# Side-chain swaps in an antibody Fv against an HTH arsR-type domain-containing protein

The target, an HTH arsR-type domain-containing protein: MVPLYQAKTELFRALGNPVRIRVLELLYDSPKPVHRLLAEIPIEGSRLSQQLGILRGAGLVTARRDGNTVEYALSTGEVAELMATARRILAHLATGQEELLAELRVERAS

The starting Fv, numbered sequentially along each chain: VH: QVQLVQSGAEVKKPGASVKVSCKGSGYTFTDHNLHWVRQAPGQRLEWIGEIDPKNGKTKYNQKFKGRVTLTVDISASTAYMELSSLRSEDTAVYYCAREEVLPLILTIAIWGQGTLVTVSS VL: DVVMTQSPLSLPVTPGEPASISCRSSQSLVNLDGFNLLNWYLQKPGQSPQLLIYGASNRLSGVPDRFSGSGSGTDFTLKISRVEAEDVGVYYCMQSSHKPFTFGQGTKVEIK

Predicted complex (target, then binder):
């Protein structure tokens, strides 16, 4: 069995790509067919295929048959919560930057 | 490792039936549709039908409807194709093949080794 | 049924030279997602078919990059940039857009 910190490292490596993050964001609220992912992420199909393969291999998404097409979903609700937490962290950091910039503007005015 | 292992070669007389088995291993049997394809000597490949092992639902090529029955035994991870009222033109290698959910599309990707069925008087 | 037509049906090739195989369908193979459900298989002598290209242009993992697929709608091409001895066999296109699934006649590639 791989140590937990190494497993966590591999999880975050799977997240460390803008296309893969965008896919997870698009799947946040519902499963989506591949054409909806391509509509929002205008990249070549072979590139999207690569990124979907990485996410699927990392256990972050599932792919299933939907008629004669493929549908993707987040593998667990915990993936959605991780994405939501990441947004909250970024919002907190942005608020801190805005406060610093406001303080710097006040100092210049004086 | 994903494998599909088929039953051995069969020799049948016209009018008889044949039942070919296909045992899947290395994967969850009910997660993938199985397809059957045949190839007569010197001829192109010909799709026979498919079965969803989860619920037993089938689709057949109309050419074979009425003579072919696809079934599964989930507990044995095995699919069966039975072809009845055999004719000499049914002499062929019969393949089972697993549908693969590839990143963008579905297609047939993993094939069994084939089962030769010879129909002769 | 969708008719799949391959050309040429026989293709003798000198090792190291390119090869090109055409496949034409009697109906469009585009699915609801906009993908072409055209697949290429190689059947080596005495073996089961093996998938090379799916969705017209996507190389299956493990397939050498000398194989490439192209085309859309009804006209498709498989290319081998430099044929090797291990590439001999019969190549089939197959459509999975319409039931029943149908195959081309096959193109026998052999070393001359």
């Amino acid at each position: 069995m791989v140590p937990l910190y190494q497993a966590k490292t591999e999880l975050f490596r799977a997240l460390g790509n803008p296309v893969r993050i965008r896919v997870l964001e698009l799947l946040y609220d519902s499963p989506k067919p591949v054409h909806r992912l391509l509509a929002e992420i205008p990249i070549e199909g072979s590139r999207l295929s690569q990124q979907l393969g990485i996410l699927r291999g990392a256990g972050l998404v599932t792919a299933r048959r939907d008629g004669n097409t493929v549908e993707y979903a987040l593998s667990t609700g915990e993936v959605a919560e991780l994405m939501a937490t990441a947004r909250r962290i970024l919002a907190h950091l942005a608020t801190g930057q805005e406060e610093l910039l406001a303080e710097l503007r006040v100092e210049r005015a004086s | 490792q994903v494998q599909l292992v088929q039953s051995g070669a069969e020799v049948k007389k016209p009018g008889a039936s044949v039942k070919v088995s296909c045992k899947g291993s290395g994967y969850t049997f009910t997660d993938h549709n199985l397809h059957w394809v045949r190839q007569a000597p010197g001829q192109r490949l010909e799709w026979i039908g498919e079965i969803d092992p989860k619920n037993g639902k089938t689709k057949y090529n109309q050419k074979f409807k009425g003579r072919v029955t696809l079934t599964v035994d989930i507990s044995a991870s095995t699919a069966y194709m039975e072809l009845s009222s055999l004719r000499s033109e049914d002499t062929a290698v019969y393949y089972c093949a697993r549908e693969e959910v590839l990143p963008l599309i579905l297609t047939i990707a993993i094939w069994g080794q084939g089962t030769l069925v010879t129909v002769s008087s | 049924d969708v008719v799949m037509t391959q050309s040429p049906l026989s293709l003798p090739v000198t090792p190291g030279e390119p090869a090109s195989i055409s496949c034409r369908s009697s109906q469009s193979l585009v699915n609801l997602d906009g993908f072409n459900l055209l697949n290429w298989y190689l059947q080596k002598p005495g073996q089961s078919p093996q998938l090379l290209i799916y969705g017209a242009s996507n190389r299956l993992s493990g397939v050498p990059d000398r194989f490439s697929g192209s085309g859309s709608g009804t006209d498709f091409t498989l290319k081998i940039s430099r044929v090797e001895a291990e590439d001999v066999g019969v190549y089939y296109c197959m459509q999975s857009s319409h039931k029943p699934f149908t195959f081309g006649q096959g193109t026998k590639v052999e070393i001359k």

All structures and binding outcomes described here were computed, not measured.

1. The variant carrying heavy-chain L104F and light-chain D33P/K99S was predicted to bind less tightly than the starting design, which remained the baseline. Heavy-chain Leu104, in CDR-H3, had rested against Gly45 and Ser49 on a target helix. Light-chain Asp33, in CDR-L1, had hydrogen-bonded to target His35, while light-chain Lys99 lay near the like-charged target Arg65. Phenylalanine needs more room than leucine, and proline cannot supply aspartate's hydrogen bond, but the variant could not be placed reliably, so the cause stayed open.

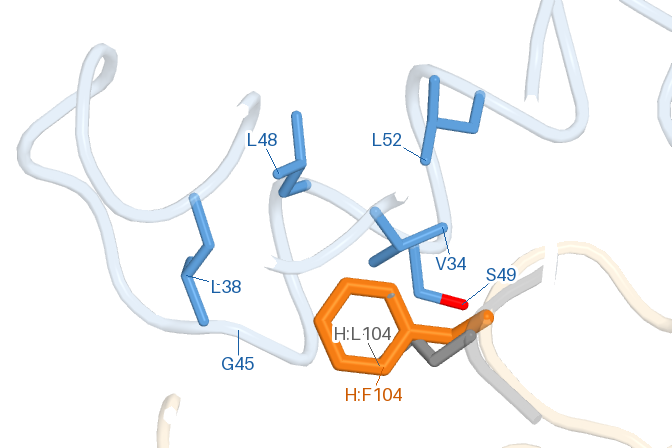
Heavy-chain L104F, with the old side chain in gray, the new one in orange, and target residues including Val34, Gly45 and Ser49 in blue. The close-ups each come from a single predicted structure, whose polar contacts are dashed; only those that persist from model to model count as bonds in the text.

2. In the presence of heavy-chain N33Y/E50F, predicted binding appeared greatly enhanced, and this variant became the baseline. Asn33, in CDR-H1, had only grazed target Arg65, whereas Tyr33 packed against it. In CDR-H2, Phe50 gave up the salt bridge from Glu50 to that arginine and found no lasting partner. Light-chain Asp33 also gained a hydrogen bond to target Thr69, and light-chain Lys99 no longer sat close to Arg65. An aromatic ring offers arginine a broad surface, so the tyrosine plausibly outweighed the lost bridge, although neither swap was tested alone.

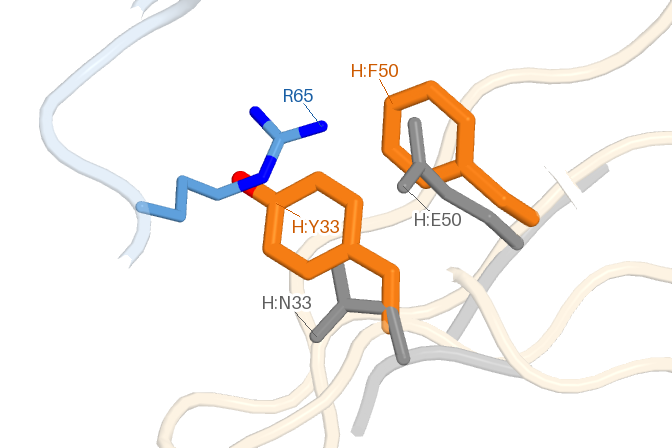
Heavy-chain N33Y/E50F beside target Arg65.

3. With heavy-chain P103T, affinity was expected to decrease, and the baseline stood. Pro103, in CDR-H3, had leaned on target Ser49 and made a backbone hydrogen bond to target Tyr72. Threonine kept both and added a hydrogen bond to Ser49. Its heavy-chain neighbours traded contacts: Val101 exchanged target Arg64 for packing on Arg56, and Leu104 exchanged target Gly45 for Val34. Proline restricts the backbone, and that restraint may have been worth more than an extra polar contact.

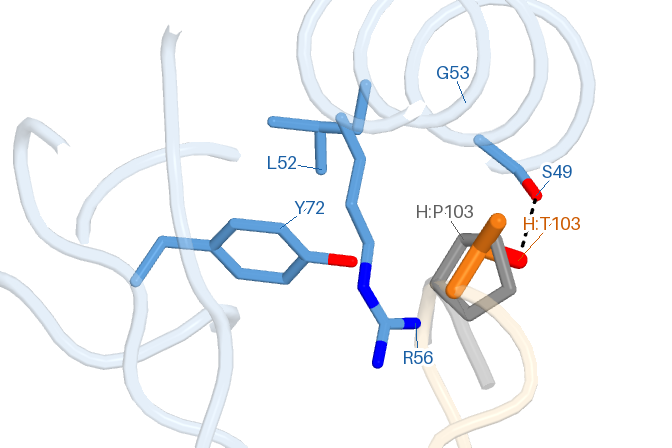
Heavy-chain P103T among target Ser49, Arg56 and Tyr72.

4. Heavy-chain L104Y versus the baseline: far weaker by prediction, and not kept. Leu104 had packed against target Gly45 and Ser49, and the tyrosine variant gave no dependable model of the complex. Because this swap came alone, it showed that the position was sensitive. Glycine lets a partner come close to a helix, and a long, rigid ring with a polar tip probably fitted that spot less well than leucine.

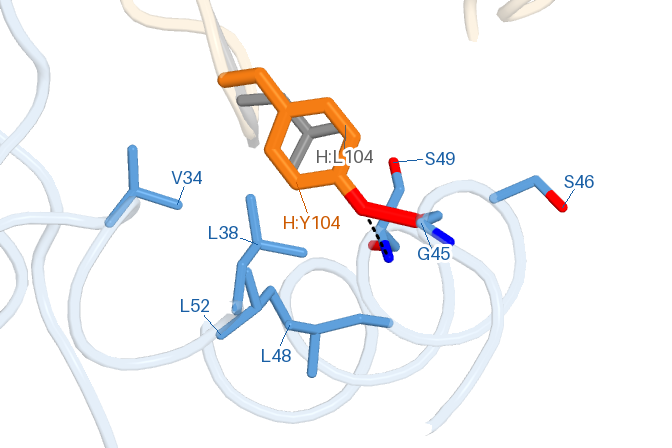
Heavy-chain L104Y near target Val34, Gly45, Ser49 and Leu52.

5. Heavy-chain P103H/L104S with light-chain D33T was best thought of as a large downgrade to modelled binding, and was dropped. The original residues had supplied CDR-H3 packing on target Gly45 and Ser49, and CDR-L1 hydrogen bonds to target His35 and Thr69. No trustworthy structure showed what replaced these. Losing proline's rigidity, leucine's nonpolar surface or aspartate's charge could each have contributed.

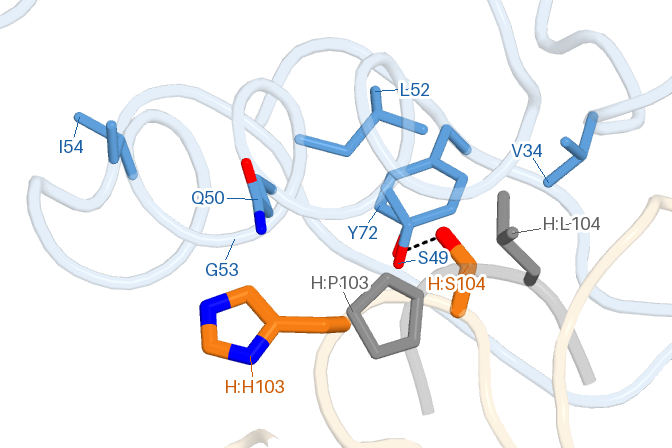
Heavy-chain P103H/L104S with target Val34, Ser49, Leu52 and Tyr72.

6. Computation on heavy-chain Y33Q/E99Y suggested poorer binding, leaving the baseline unchanged. Gln33 still lay against target Arg65, as Tyr33 had. In CDR-H3, Tyr99 packed on the same arginine but could not form Glu99's salt bridge. Heavy-chain Asp52 picked up a bridge to Arg65, yet this did not rescue the variant. The placement of ring and acid around the arginine seemed to matter, though the two swaps could not be judged separately.

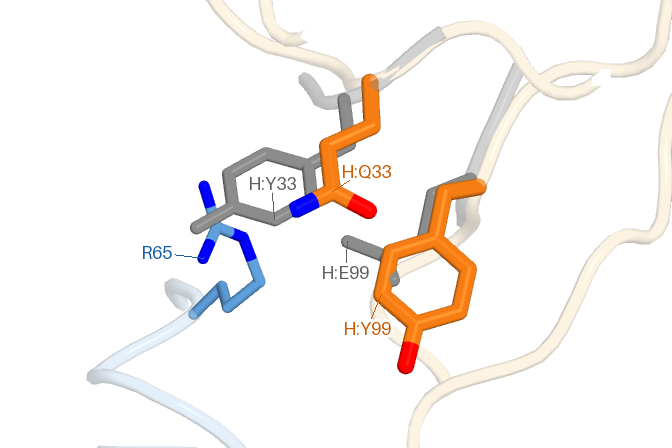
Heavy-chain Y33Q/E99Y around target Arg65.

7. The complex between the target and the light-chain F35Y variant was predicted to be much less tight than the baseline's, so Phe35 stayed. Both rings, in CDR-L1, packed on target Val34 and Leu38. The difference appeared nearby, where light-chain Asp33 lost its hydrogen bonds to target His35 and Thr69. A hydroxyl is costly to bury against nonpolar side chains, and accommodating it may have nudged the loop away from its polar partners.

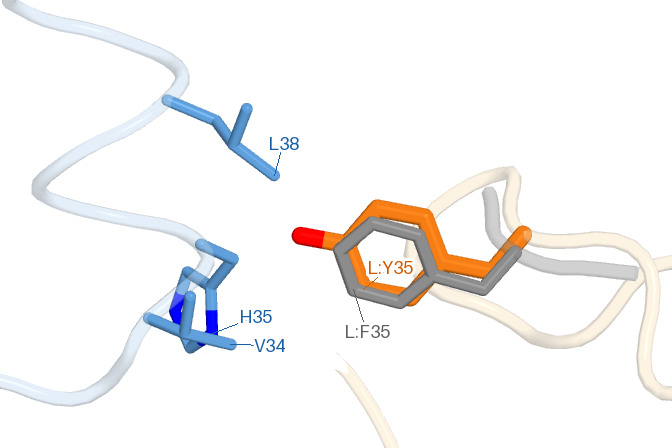
Light-chain F35Y beside target Val34, His35 and Leu38.

8. With heavy-chain E99D and light-chain Y54S present, computed binding appeared sharply diminished, and neither swap was retained. Glu99 had formed a salt bridge with target Arg65, and Tyr54, a framework residue, had hydrogen-bonded to target Ser49. Each replacement kept the functional group but shortened its reach. The groups may have fallen short of their partners, but the modelled complex was too uncertain to confirm this.

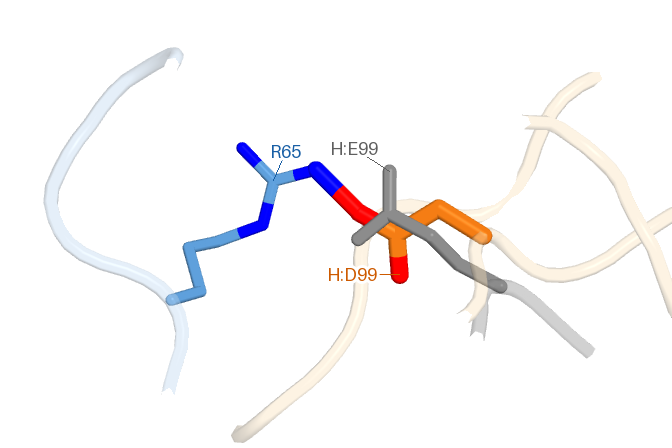
Heavy-chain E99D next to target Arg65.

9. Given light-chain K99D, affinity was expected to increase, and the variant became the baseline. Neither lysine nor aspartate at this CDR-L3 position held a steady contact with the target, so direct contacts did not explain the gain. Elsewhere, heavy-chain Leu104 and light-chain Asp33 gained packing on target Val34, and light-chain Asn31 hydrogen-bonded to the backbone of target Asn68. The bonds from light-chain Asp33 to target Thr69 and light-chain Tyr54 to target Ser49 disappeared. Since Lys99 had been near target Arg65 in the starting design, a more favorable charge environment was one possible reason.

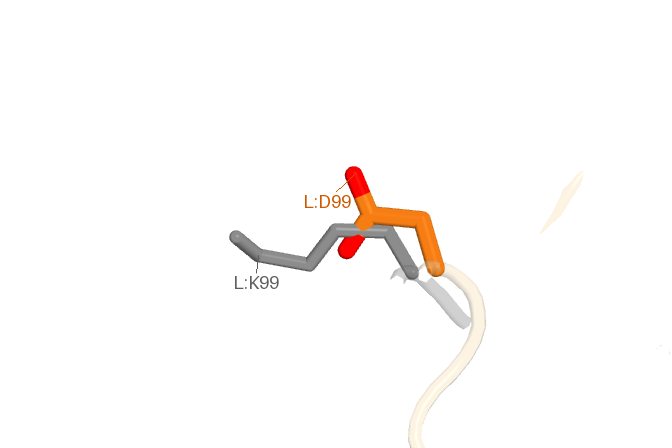
Light-chain K99D, with the old binder laid onto the new pose and no target residue close enough to draw.

10. Heavy-chain L104F with light-chain L37D/S96R, set against the baseline, came out far weaker in prediction and was discarded. Leu104 had nestled against target Val34, Gly45 and Ser49. Light-chain Leu37 had packed on target Asn68, which light-chain Ser96 only brushed. The new contacts could not be established. Two added charges near Asn68 may have been costly, and the result also fitted the earlier difficulty with rings at heavy-chain position 104.

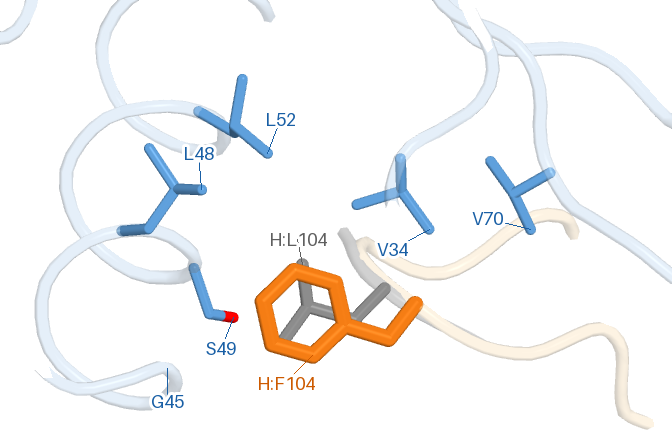
Heavy-chain L104F among target Val34, Gly45, Ser49 and Val70.

11. Heavy-chain P103G with light-chain S97N amounted to a downgrade in predicted binding, and the baseline held. Gly103 kept only faint contact with target Ser49 and Tyr72, where proline had packed and hydrogen-bonded. Asn97, in CDR-L3, retained serine's backbone hydrogen bond to target Asn68 and added another through its side chain. Light-chain Phe35 meanwhile lost its packing on target Val34. As in variant 3, an extra hydrogen bond apparently failed to offset the loss of proline.

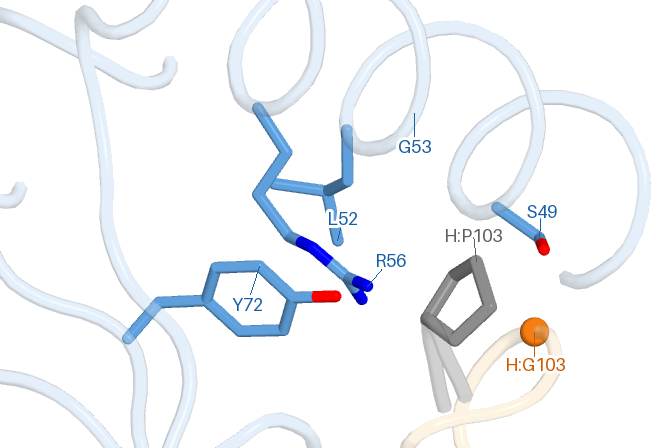
Heavy-chain P103G with target Ser49, Arg56 and Tyr72.

12. Modelling heavy-chain F50E with light-chain L60A/S96L suggested better binding, and all three swaps entered the baseline. Phe50 had scarcely reached target Arg65, whereas the restored Glu50 formed a salt bridge with it, although heavy-chain Lys59 now brought a like charge close. Light-chain position 60 had no steady target contact before or after, and Leu96, like Ser96, only skimmed target Asn68. The bridge was the likeliest contributor, though it was not isolated, which hinted that variant 2 had improved despite losing it.

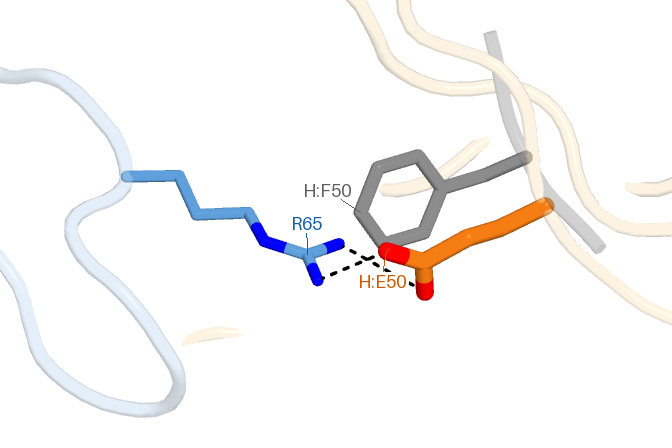
Heavy-chain F50E beside target Arg65.

13. The variant with heavy-chain E99R and light-chain L37W was predicted to bind far less tightly than the baseline and was set aside. Glu99 had both packed on target Arg65 and paired with its charge, while Leu37 had lain against target Asn68. No reliable arrangement emerged. Repulsion between arginines was a reasonable inference, but the bulky tryptophan might also have crowded the target loop.

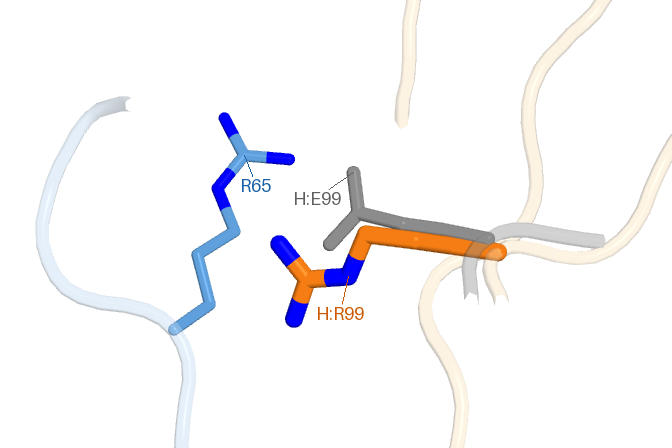
Heavy-chain E99R near target Arg65, with the variant laid onto the earlier design's pose.

14. In the presence of heavy-chain L102H and light-chain N31R/D33E, modelled binding appeared greatly diminished, so the baseline remained. Leu102 had made only glancing contact with target Arg56, Val70 and Tyr72. Asn31 had bonded to the backbone of target Asn68, and Asp33 to both the backbone and side chain of target His35. Longer side chains may have spoiled this close polar fit, but the variant's placement was too uncertain to single out a swap.

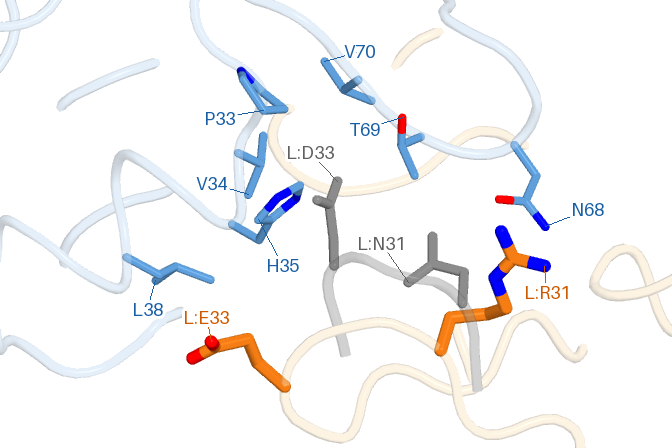
Light-chain N31R/D33E near target His35, Asn68 and Thr69, with the variant laid onto the earlier design's pose.

Variant 12 was the best overall, with predicted binding far better than that of the start. It carried heavy-chain N33Y and light-chain L60A/S96L/K99D, with heavy-chain Glu50 restored, and its interface was modelled with confidence.

Its sequence: VH: QVQLVQSGAEVKKPGASVKVSCKGSGYTFTDHYLHWVRQAPGQRLEWIGEIDPKNGKTKYNQKFKGRVTLTVDISASTAYMELSSLRSEDTAVYYCAREEVLPLILTIAIWGQGTLVTVSS VL: DVVMTQSPLSLPVTPGEPASISCRSSQSLVNLDGFNLLNWYLQKPGQSPQLLIYGASNRASGVPDRFSGSGSGTDFTLKISRVEAEDVGVYYCMQLSHDPFTFGQGTKVEIK

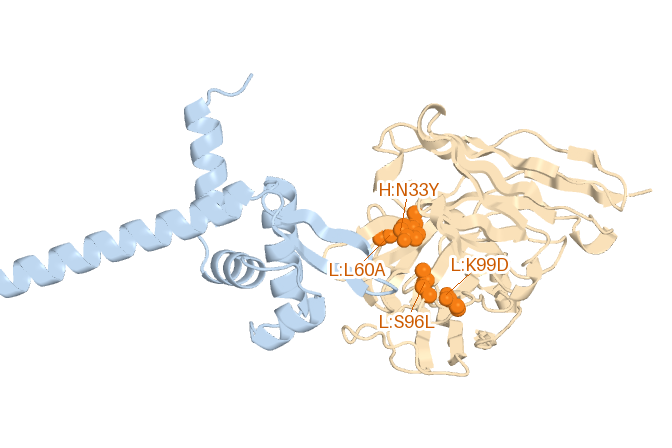
The whole final complex, with the target in pale blue, the binder in pale orange and the side chains that differ from the start as orange spheres.

The predictions favored surrounding target Arg65 with an aromatic ring and two acids, supplied by heavy-chain Tyr33, Glu50 and Glu99. In CDR-H3 they favored rigid Pro103 and aliphatic Leu104 against the target helix bearing Ser49, while Val101 and Leu106, never varied, packed on the target's strands. On the light chain, they favored nonpolar Phe35 against target Val34 and Leu38, short polar Asp33 and Asn31 for target His35 and Asn68, Leu37 beside Asn68, and aspartate over lysine at position 99. Single swaps argued against threonine at heavy-chain 103 and tyrosine at heavy-chain 104 or light-chain 35. Combined swaps argued, less directly, against shortening, removing or reversing the acid at heavy-chain 99, and against enlarging the CDR-L1 contact residues.